# A nanobody against the conjugal transfer protein TrbA

A methionine marked the site on the conjugal transfer protein TrbA: it sat on a helix, amid a largely acidic surface, and the starting nanobody gathered aromatic rings around it. All structures and binding effects described here came from computation, and none was measured.

Target sequence: MAKIKGEKQYQLLLKKVEELMEIVNENTSENDPDFIELDVLADLVEEYETEHYPIAVPSLTEVLKLRMLELNLTQKTLAEMLGISASRVSEYLTGKSEPTLQVARKIHQKLNIDANVILGAV

Starting nanobody: QVQLVESGGGMVQPGGSLRLSCAASGFAIRFYYMSWVRRAPGKGPEWVSTIARLNGATNYADSVKGRFTISRDNAKNTLYLQMNSLKPEDTALYYCAAEGYTGDEVHWGQGTQVTVSS

Computed backbone of the complex, before any changes:
């Protein structure tokens, strides 16, 4: 049974999935070898992600990226603005980590993002 | 060239309906998380809805549950948002967004304006 066995294998397959996503577009046939390969590998990656990175719908992730675009911020300048490392910013932008209350206040104050979005209240 | 183009916005009275479209080119939306995000006047961006890549699972912000429906047509490479029972607080610029697997790059459209007023 083919399953991703660990984080190193996951990262390698994720890179291949991303490469195929640049080749496969709206005009690529479902019978195209690249489409078929992407479809199979994406299923493996998604199964691993569901098991190891359970994702609530990440409203903060999408809103952060929009605010970065609107304010012309990079991950580096966002990290400087929030007083945290670039790797912590990357984790917030991918939904892999939630901010602490201190960071959440800075996101609210500096980016004008509603607290409900930051705290994930449903 | 990757592009997202929203359409279908307009003016509508409270209780009315609109259907937003987001036509994608340069990539296959089947393999992306597709979202709608809105920005009301004087407020910051608010997530509205997401449809998951591959399995198509949907999620909604509490403020729109039961009134809005996200969907996609992979053959037309187009994302939709059906908006029913519209309220003045739904007035906003609505963006569609596409996110790949790593989250390093998110593609945004230019937005389509929805105005709900008497």
């Amino acid at each position: 049974m083919a399953k991703i066995k660990g984080e190193k294998q996951y990262q390698l397959l994720l890179k291949k999935v991303e490469e195929l996503m640049e080749i496969v577009n709206e005009n690529t046939s479902e019978n195209d070898p690249d489409f078929i390969e992407l479809d199979v590998l994406a299923d493996l990656v998604e199964e691993y992600e569901t098991e190891h990175y359970p994702i609530a719908v990440p409203s903060l992730t999408e809103v952060l990226k929009l605010r970065m675009l609107e304010l012309n911020l990079t991950q580096k300048t966002l990290a400087e603005m929030l007083g945290i490392s670039a790797s912590r910013v990357s984790e917030y932008l991918t939904g892999k980590s939630e901010p602490t209350l201190q960071v959440a206040r800075k996101i609210h104050q500096k980016l004008n993002i509603d607290a409900n979005v930051i705290l994930g209240a449903v | 060239q990757v592009q997202l183009v929203e359409s279908g916005g307009g003016m509508v009275q409270p209780g009315g309906s609109l259907r937003l479209s987001c036509a994608a080119s340069g990539f296959a939306i089947r393999f992306y998380y597709m979202s709608w995000v809105r920005r009301a006047p004087g407020k910051g961006p608010e997530w509205v809805s997401t449809i998951a890549r591959l399995n198509g699972a949907t999620n909604y912000a509490d403020s729109v549950k039961g009134r809005f429906t996200i969907s996609r047509d992979n053959a037309k490479n187009t994302l939709y948002l059906q908006m029913n029972s519209l309220k003045p607080e739904d007035t906003a610029l609505y963006y569609c967004a596409a996110e790949g697997y790593t989250g390093d790059e998110v593609h945004w459209g230019q937005g389509t304006q929805v105005t709900v007023s008497s």

Numbering runs sequentially along each chain, not by an antibody scheme. The methionine, target M21, was met by binder F31 and Y32 in CDR1 and Y101 in CDR3. Binder R30 and R53 paired with target carboxylates, while the framework lay against the target's stretch from V57 to E70. A script chose the mutations, making each mutant from the running best.

## The aromatics around target M21

F31R/Y32T, in CDR1, was expected to lower affinity sharply. F31 had rested against target M21, F35, L38, D39 and A42, with Y32 also covering M21. The mutant could not be placed reliably on the target. Trading rings for a charge and a short polar group probably undid the hydrophobic packing, though neither mutation could be singled out.

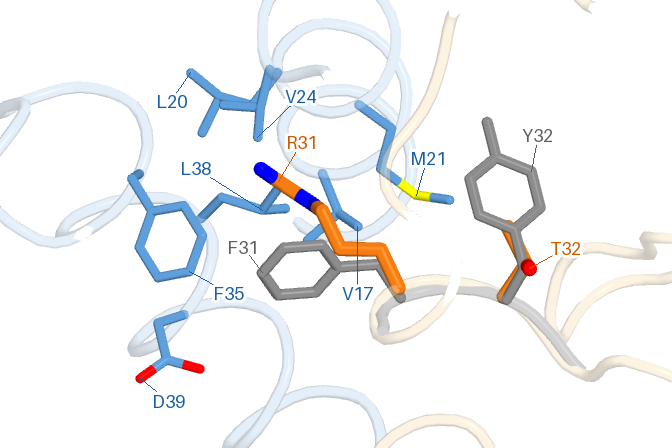
F31R/Y32T laid onto the earlier pose near target M21, F35 and L38, with old side chains gray, new ones orange and target residues blue. Only one of the repeated predictions is pictured each time, with dashes for its possible hydrogen bonds; some don't hold up in repeat predictions, and the text doesn't count them.

Y32D alone was predicted to be a strongly affinity-reducing change. The tyrosine had leaned on target M21, and with aspartate no dependable pose emerged. A short carboxylate is poor cover for a methionine, and was probably unwelcome near so acidic a surface.

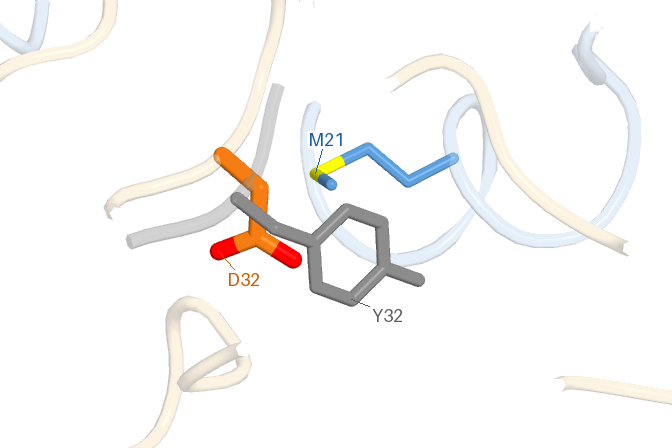
Y32D beside target M21.

When F31L/Y101L was modeled, the complex was greatly destabilized. F31 had occupied the patch around target F35 and L38, and Y101 had lain across target L14, V17, M21, V45 and E49. The mutant had no well-defined binding mode. Leucine is hydrophobic too, so I inferred that at least one position needed the reach or flat face of a ring.

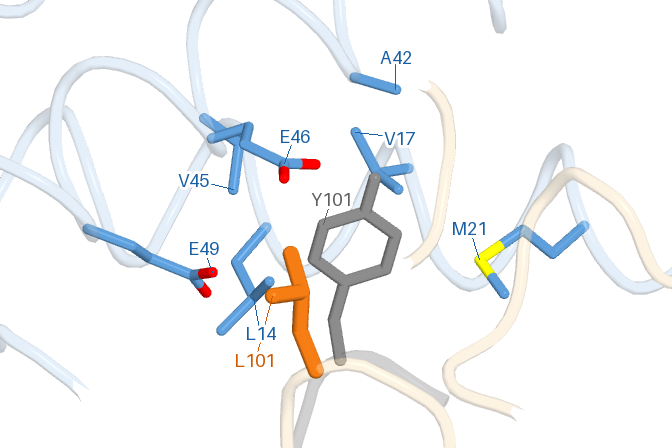
Y101L laid onto the earlier pose, among target L14, V17, M21, V45 and E49.

## CDR2 and the loop at target I55

With A52Y, in CDR2, the binder was predicted to bind more strongly than the running best. Alanine had made no lasting contact, whereas tyrosine reached target I55. The larger side chain apparently bridged a gap to bury nonpolar surface on this loop. A52Y was carried forward.

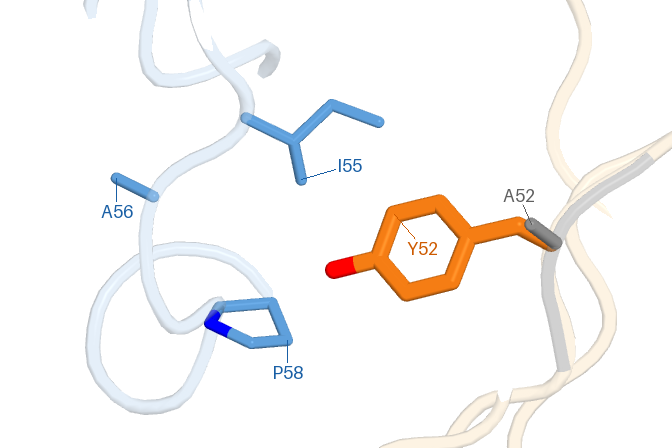
A52Y with target I55, A56 and P58.

## CDR1 and the tip of CDR3

R30A/F31E was expected to lower affinity severely. R30 had formed a salt bridge with target D39, and F31 had nestled against M21, F35, L38 and D39; the mutant found no convincing pose. Removing a positive charge and adding a negative one beside target D39 plausibly compounded the loss of the ring.

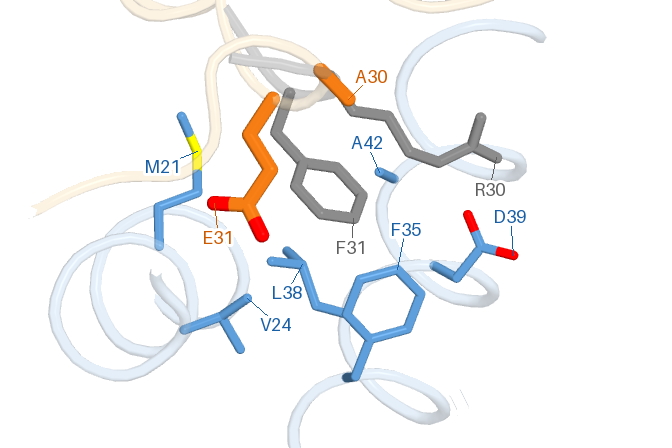
R30A/F31E laid onto the earlier pose, facing target M21, F35, L38 and D39.

D104G, in CDR3, was computed to be an affinity-neutral change. The aspartate's hydrogen bond to target Q75 disappeared, and glycine made no steady contact. Elsewhere, binder F31 exchanged target M21 for V24, and binder Y33 gained a hydrogen bond to target E49. The Q75 bond seemed dispensable or compensated, and the mutant was not kept.

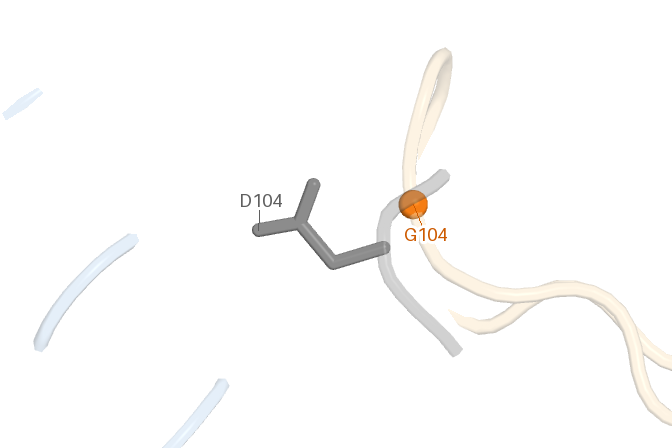
D104G, with the old binder laid onto the new pose and no target residue near enough to draw.

When T102L was modeled, the stability of the complex was essentially unaffected. Threonine had touched target L14 and hydrogen-bonded to E18. Leucine instead lay against target E49, Y53 and I55, its backbone bonding to E49, while binder Y101 lost target V17. This looked like an even exchange of contacts, and T102 stayed.

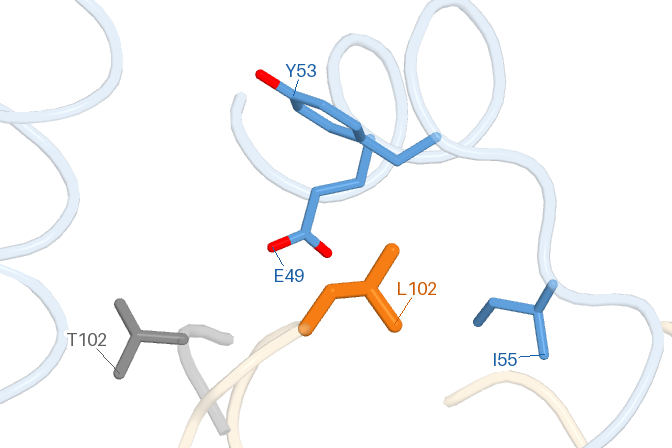
T102L near target E49, Y53 and I55, with the old binder laid onto the new pose.

The F31K/D104Y mutant was predicted to bind more weakly than the running best. Lysine kept target M21 and found a salt bridge to E22 but left F35, L38 and D39, and Y104 did not replace the bond to target Q75. The pose shifted, costing CDR1 its contacts with target N25 and E26 and the R30 salt bridge. The new ion pair apparently could not repay those losses.

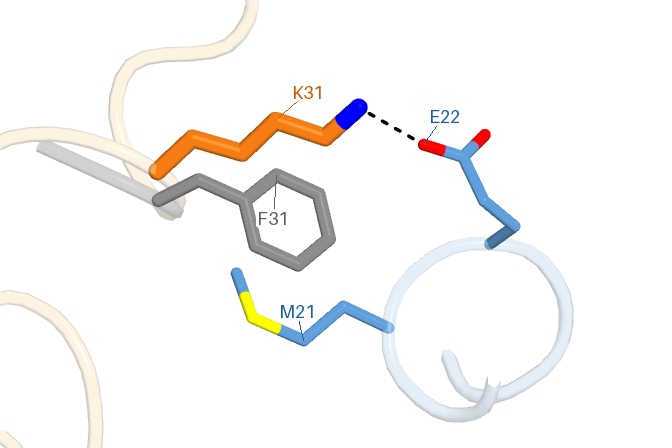
F31K beside target M21 and E22, with the old binder laid onto the new pose.

## The rings at binder positions 31, 32 and 52

F31W/Y32H was expected to lower affinity for the target. Tryptophan retained the phenylalanine's partners and added target V24, while histidine still touched M21. Binder Y52 even gained a hydrogen bond to the backbone of target I55. The contacts did not explain the decline.

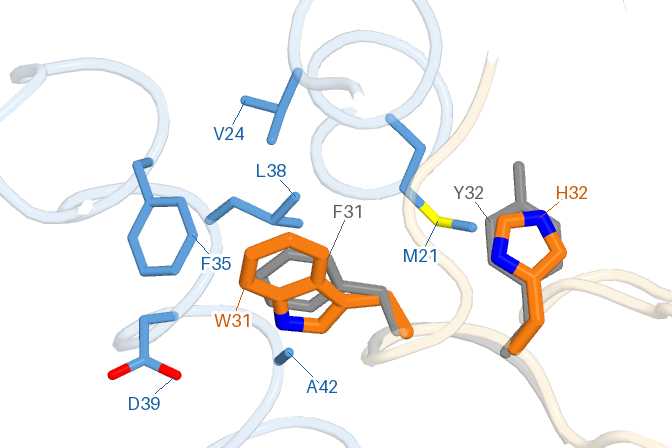
F31W/Y32H against target M21, V24, F35, L38 and D39.

F31W/Y52F was an affinity-reducing change in the prediction. W31 covered the same patch plus target A42, and F52 still met target I55. Extra bulk at 31 or the missing hydroxyl at 52 might have been responsible, but the contacts offered no clear cause.

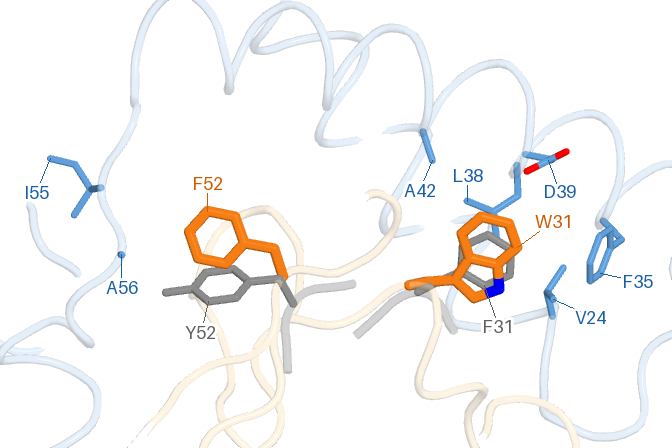
F31W/Y52F with target F35, L38, A42 and I55.

When Y52F was modeled alone, the complex was destabilized. The ring left target I55 and only grazed P58, and binder W47 lost target E62. Since only a hydroxyl had been removed, I inferred that it helped seat the ring, perhaps through the nearby target backbone. It also meant that W31 need not have caused the previous loss.

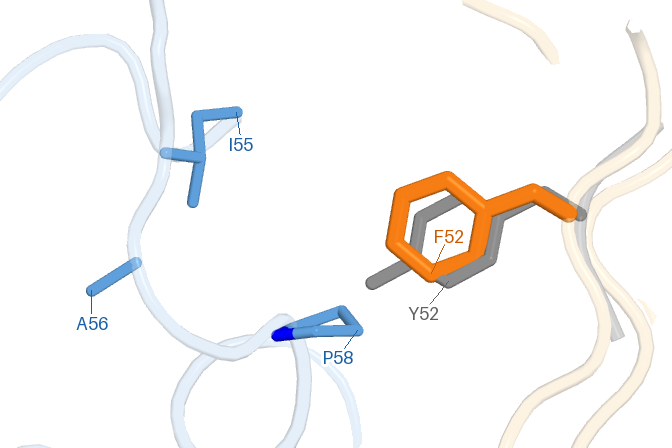
Y52F beside target I55, A56 and P58.

With Y52S, predicted binding was weaker than in the running best. Serine gave up target I55 and merely brushed E46, while binder W47 lost target S59 and E62. Taken with alanine and phenylalanine, this suggested that the position needed both the ring and the hydroxyl at its far end.

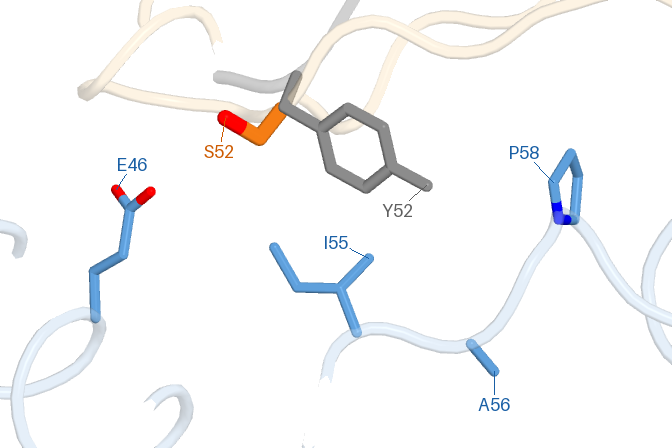
Y52S with target E46, I55, A56 and P58.

## CDR3 and the surface around target E62

E99L/D104G, in CDR3, was expected to raise affinity. E99 had formed a salt bridge with target K65, but at the price of sitting near the like-charged E62. In a shifted pose, leucine settled against target A56, V57 and P58, while G104 gave up Q75 and skimmed E62. D104G alone had been neutral, so the leucine was the likelier source of the gain, probably by replacing repulsion with nonpolar packing. Both mutations were carried forward.

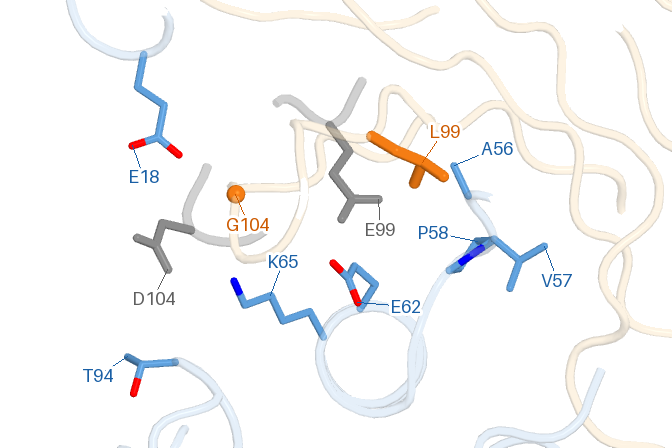
E99L/D104G with target A56, V57, P58, E62 and K65.

G103S/E105S was predicted to be an affinity-enhancing change. Neither old residue had a steady contact in the running best. S103 hydrogen-bonded to target T61, S105 lightly touched E62, and between them the backbone of binder G104 bonded to target T61, E62 and K65. Binder T102 let go of target E49 and Y53. The new hydroxyl at 103, the loss of a negative charge, or both may have let the loop settle onto this helix. The pair joined the running best.

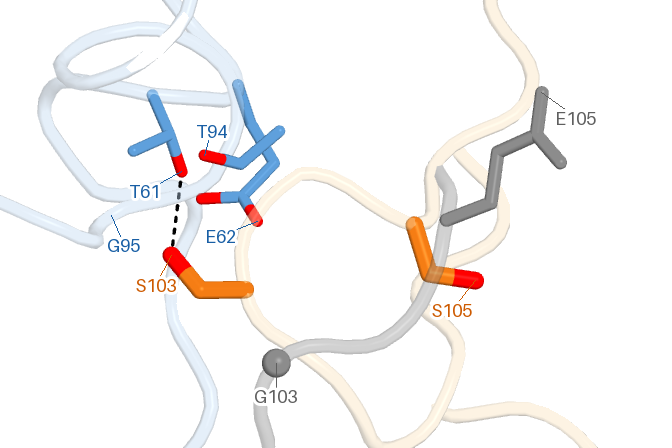
G103S/E105S near target T61, E62, T94 and G95.

## The acidic helix and the adjoining loop

When R53I/L54R was modeled in CDR2, the complex was destabilized. R53 had formed salt bridges with target D39, D43 and E46 and bonded to the backbone of A42; isoleucine contacted only E46. R54 reproduced the leucine's contacts with target D43 and E46 without forming a salt bridge. A positive charge apparently could not do the same job from the neighboring position.

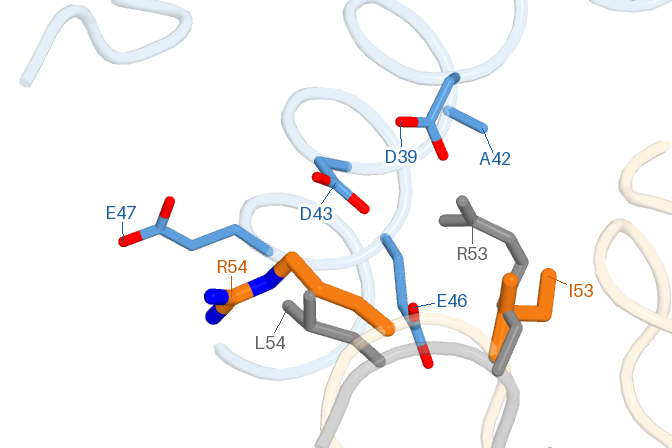
R53I/L54R facing target D39, A42, D43 and E46.

The L99E/S103G mutant, which restored two starting residues, was predicted to bind far more weakly than the running best. Position 99 lost its packing against target V57 and P58 and again put a carboxylate near E62, while glycine lost the bond to target T61. Binder V37 and T50 also came away from the target loop. This supported the earlier reading of CDR3 without separating the two mutations.

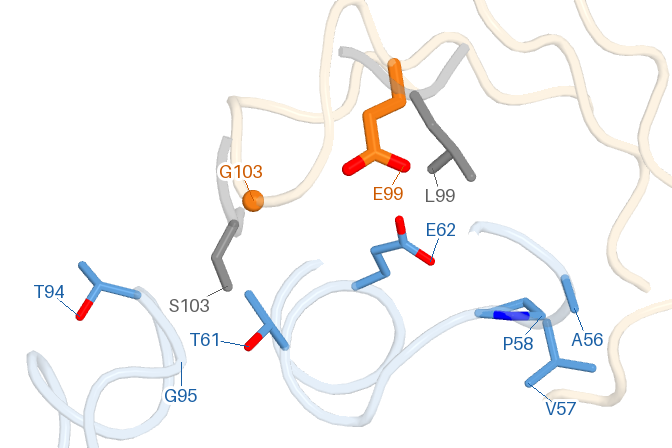
L99E/S103G with target V57, P58, T61 and E62.

## The CDR1 edge and the helical face

G26D, in CDR1, was expected to leave affinity about intact. The backbone hydrogen bond to target E26 survived, as it required no particular side chain. The aspartate lay near that same glutamate with little apparent penalty, perhaps because solvent screened the charges. G26 was retained.

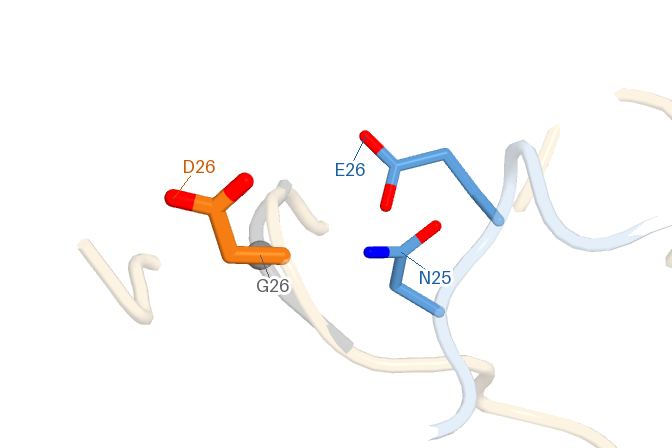
G26D beside target N25 and E26.

R30W/Y101H was computed to be a strongly affinity-reducing change. R30 had paired with target E30 and D39 and rested on F35, while Y101 had covered target L14, V17, M21, V45 and E49. No trustworthy pose remained. Tryptophan cannot form those salt bridges, and histidine is smaller and more polar than tyrosine, so either could have contributed.

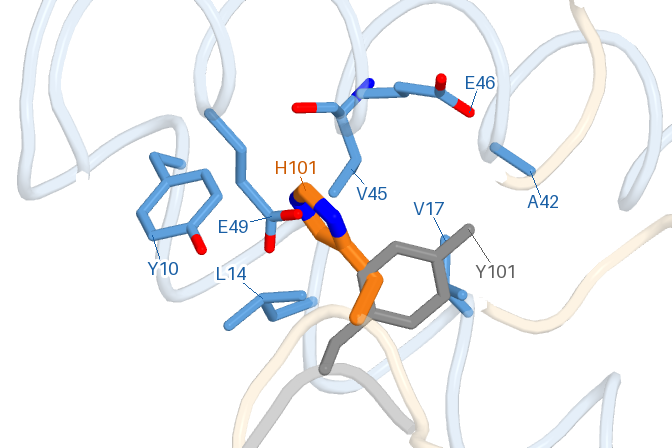
Y101H laid onto the earlier pose, among target L14, V17, V45 and E49.

When T50M/L54Q was modeled in CDR2, the complex was greatly destabilized. Methionine replaced the threonine's hydrogen bond to the backbone of target A56 with packing on I55 and A56. Glutamine kept the leucine's contacts and added hydrogen bonds to target D39 and D43. However, binder Y52 also lost its bond to the A56 backbone, and binder R30 its salt bridge to target E30. Those losses may have outweighed the gains, though the contacts did not readily explain so large a drop.

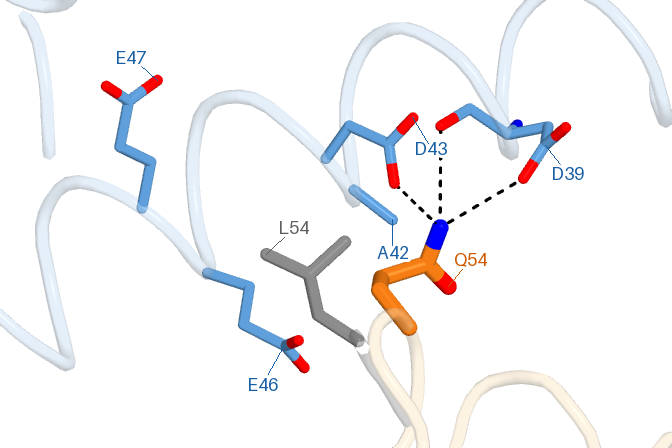
L54Q facing target D39, A42, D43 and E46.

## The whole interface

The best design overall was A52Y/E99L/G103S/D104G/E105S. It was predicted to bind far better than the starting nanobody, with a confidently modeled interface.

Final sequence: QVQLVESGGGMVQPGGSLRLSCAASGFAIRFYYMSWVRRAPGKGPEWVSTIYRLNGATNYADSVKGRFTISRDNAKNTLYLQMNSLKPEDTALYYCAALGYTSGSVHWGQGTQVTVSS

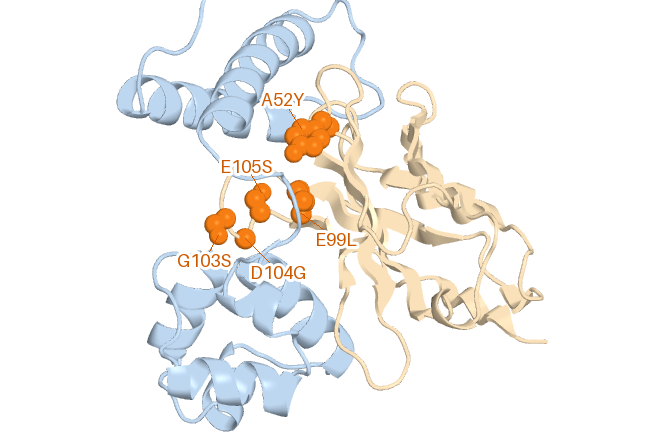
The final complex, with the target pale blue, the binder pale orange and side chains that differ from the start as orange spheres.

On the helical face around target M21, the predictions favored keeping binder F31, Y32 and Y101. Every mutant that altered one of these rings fared worse, even with another aromatic, although only position 32 was tested alone. They also favored arginines at binder 30 and 53, within reach of target E30, D39, D43 and E46, again on the evidence of paired mutations.

Along the target loop from I55 to P58, they favored a tyrosine at binder 52, supplying both packing and a hydrogen bond to the backbone, and a nonpolar leucine at 99. Keeping binder T50 and L54 was preferred to the longer pair tried. Against target T61, E62 and K65, they favored small, uncharged residues at binder 103 to 105 that could hydrogen-bond at close range. Binder positions 26 and 102 tolerated the substitutions tried.

The predictions argued against putting charges in place of the CDR1 rings, placing a carboxylate at binder 99 beside target E62, and accepting new side-chain contacts at the expense of hydrogen bonds to the backbone of the target loop.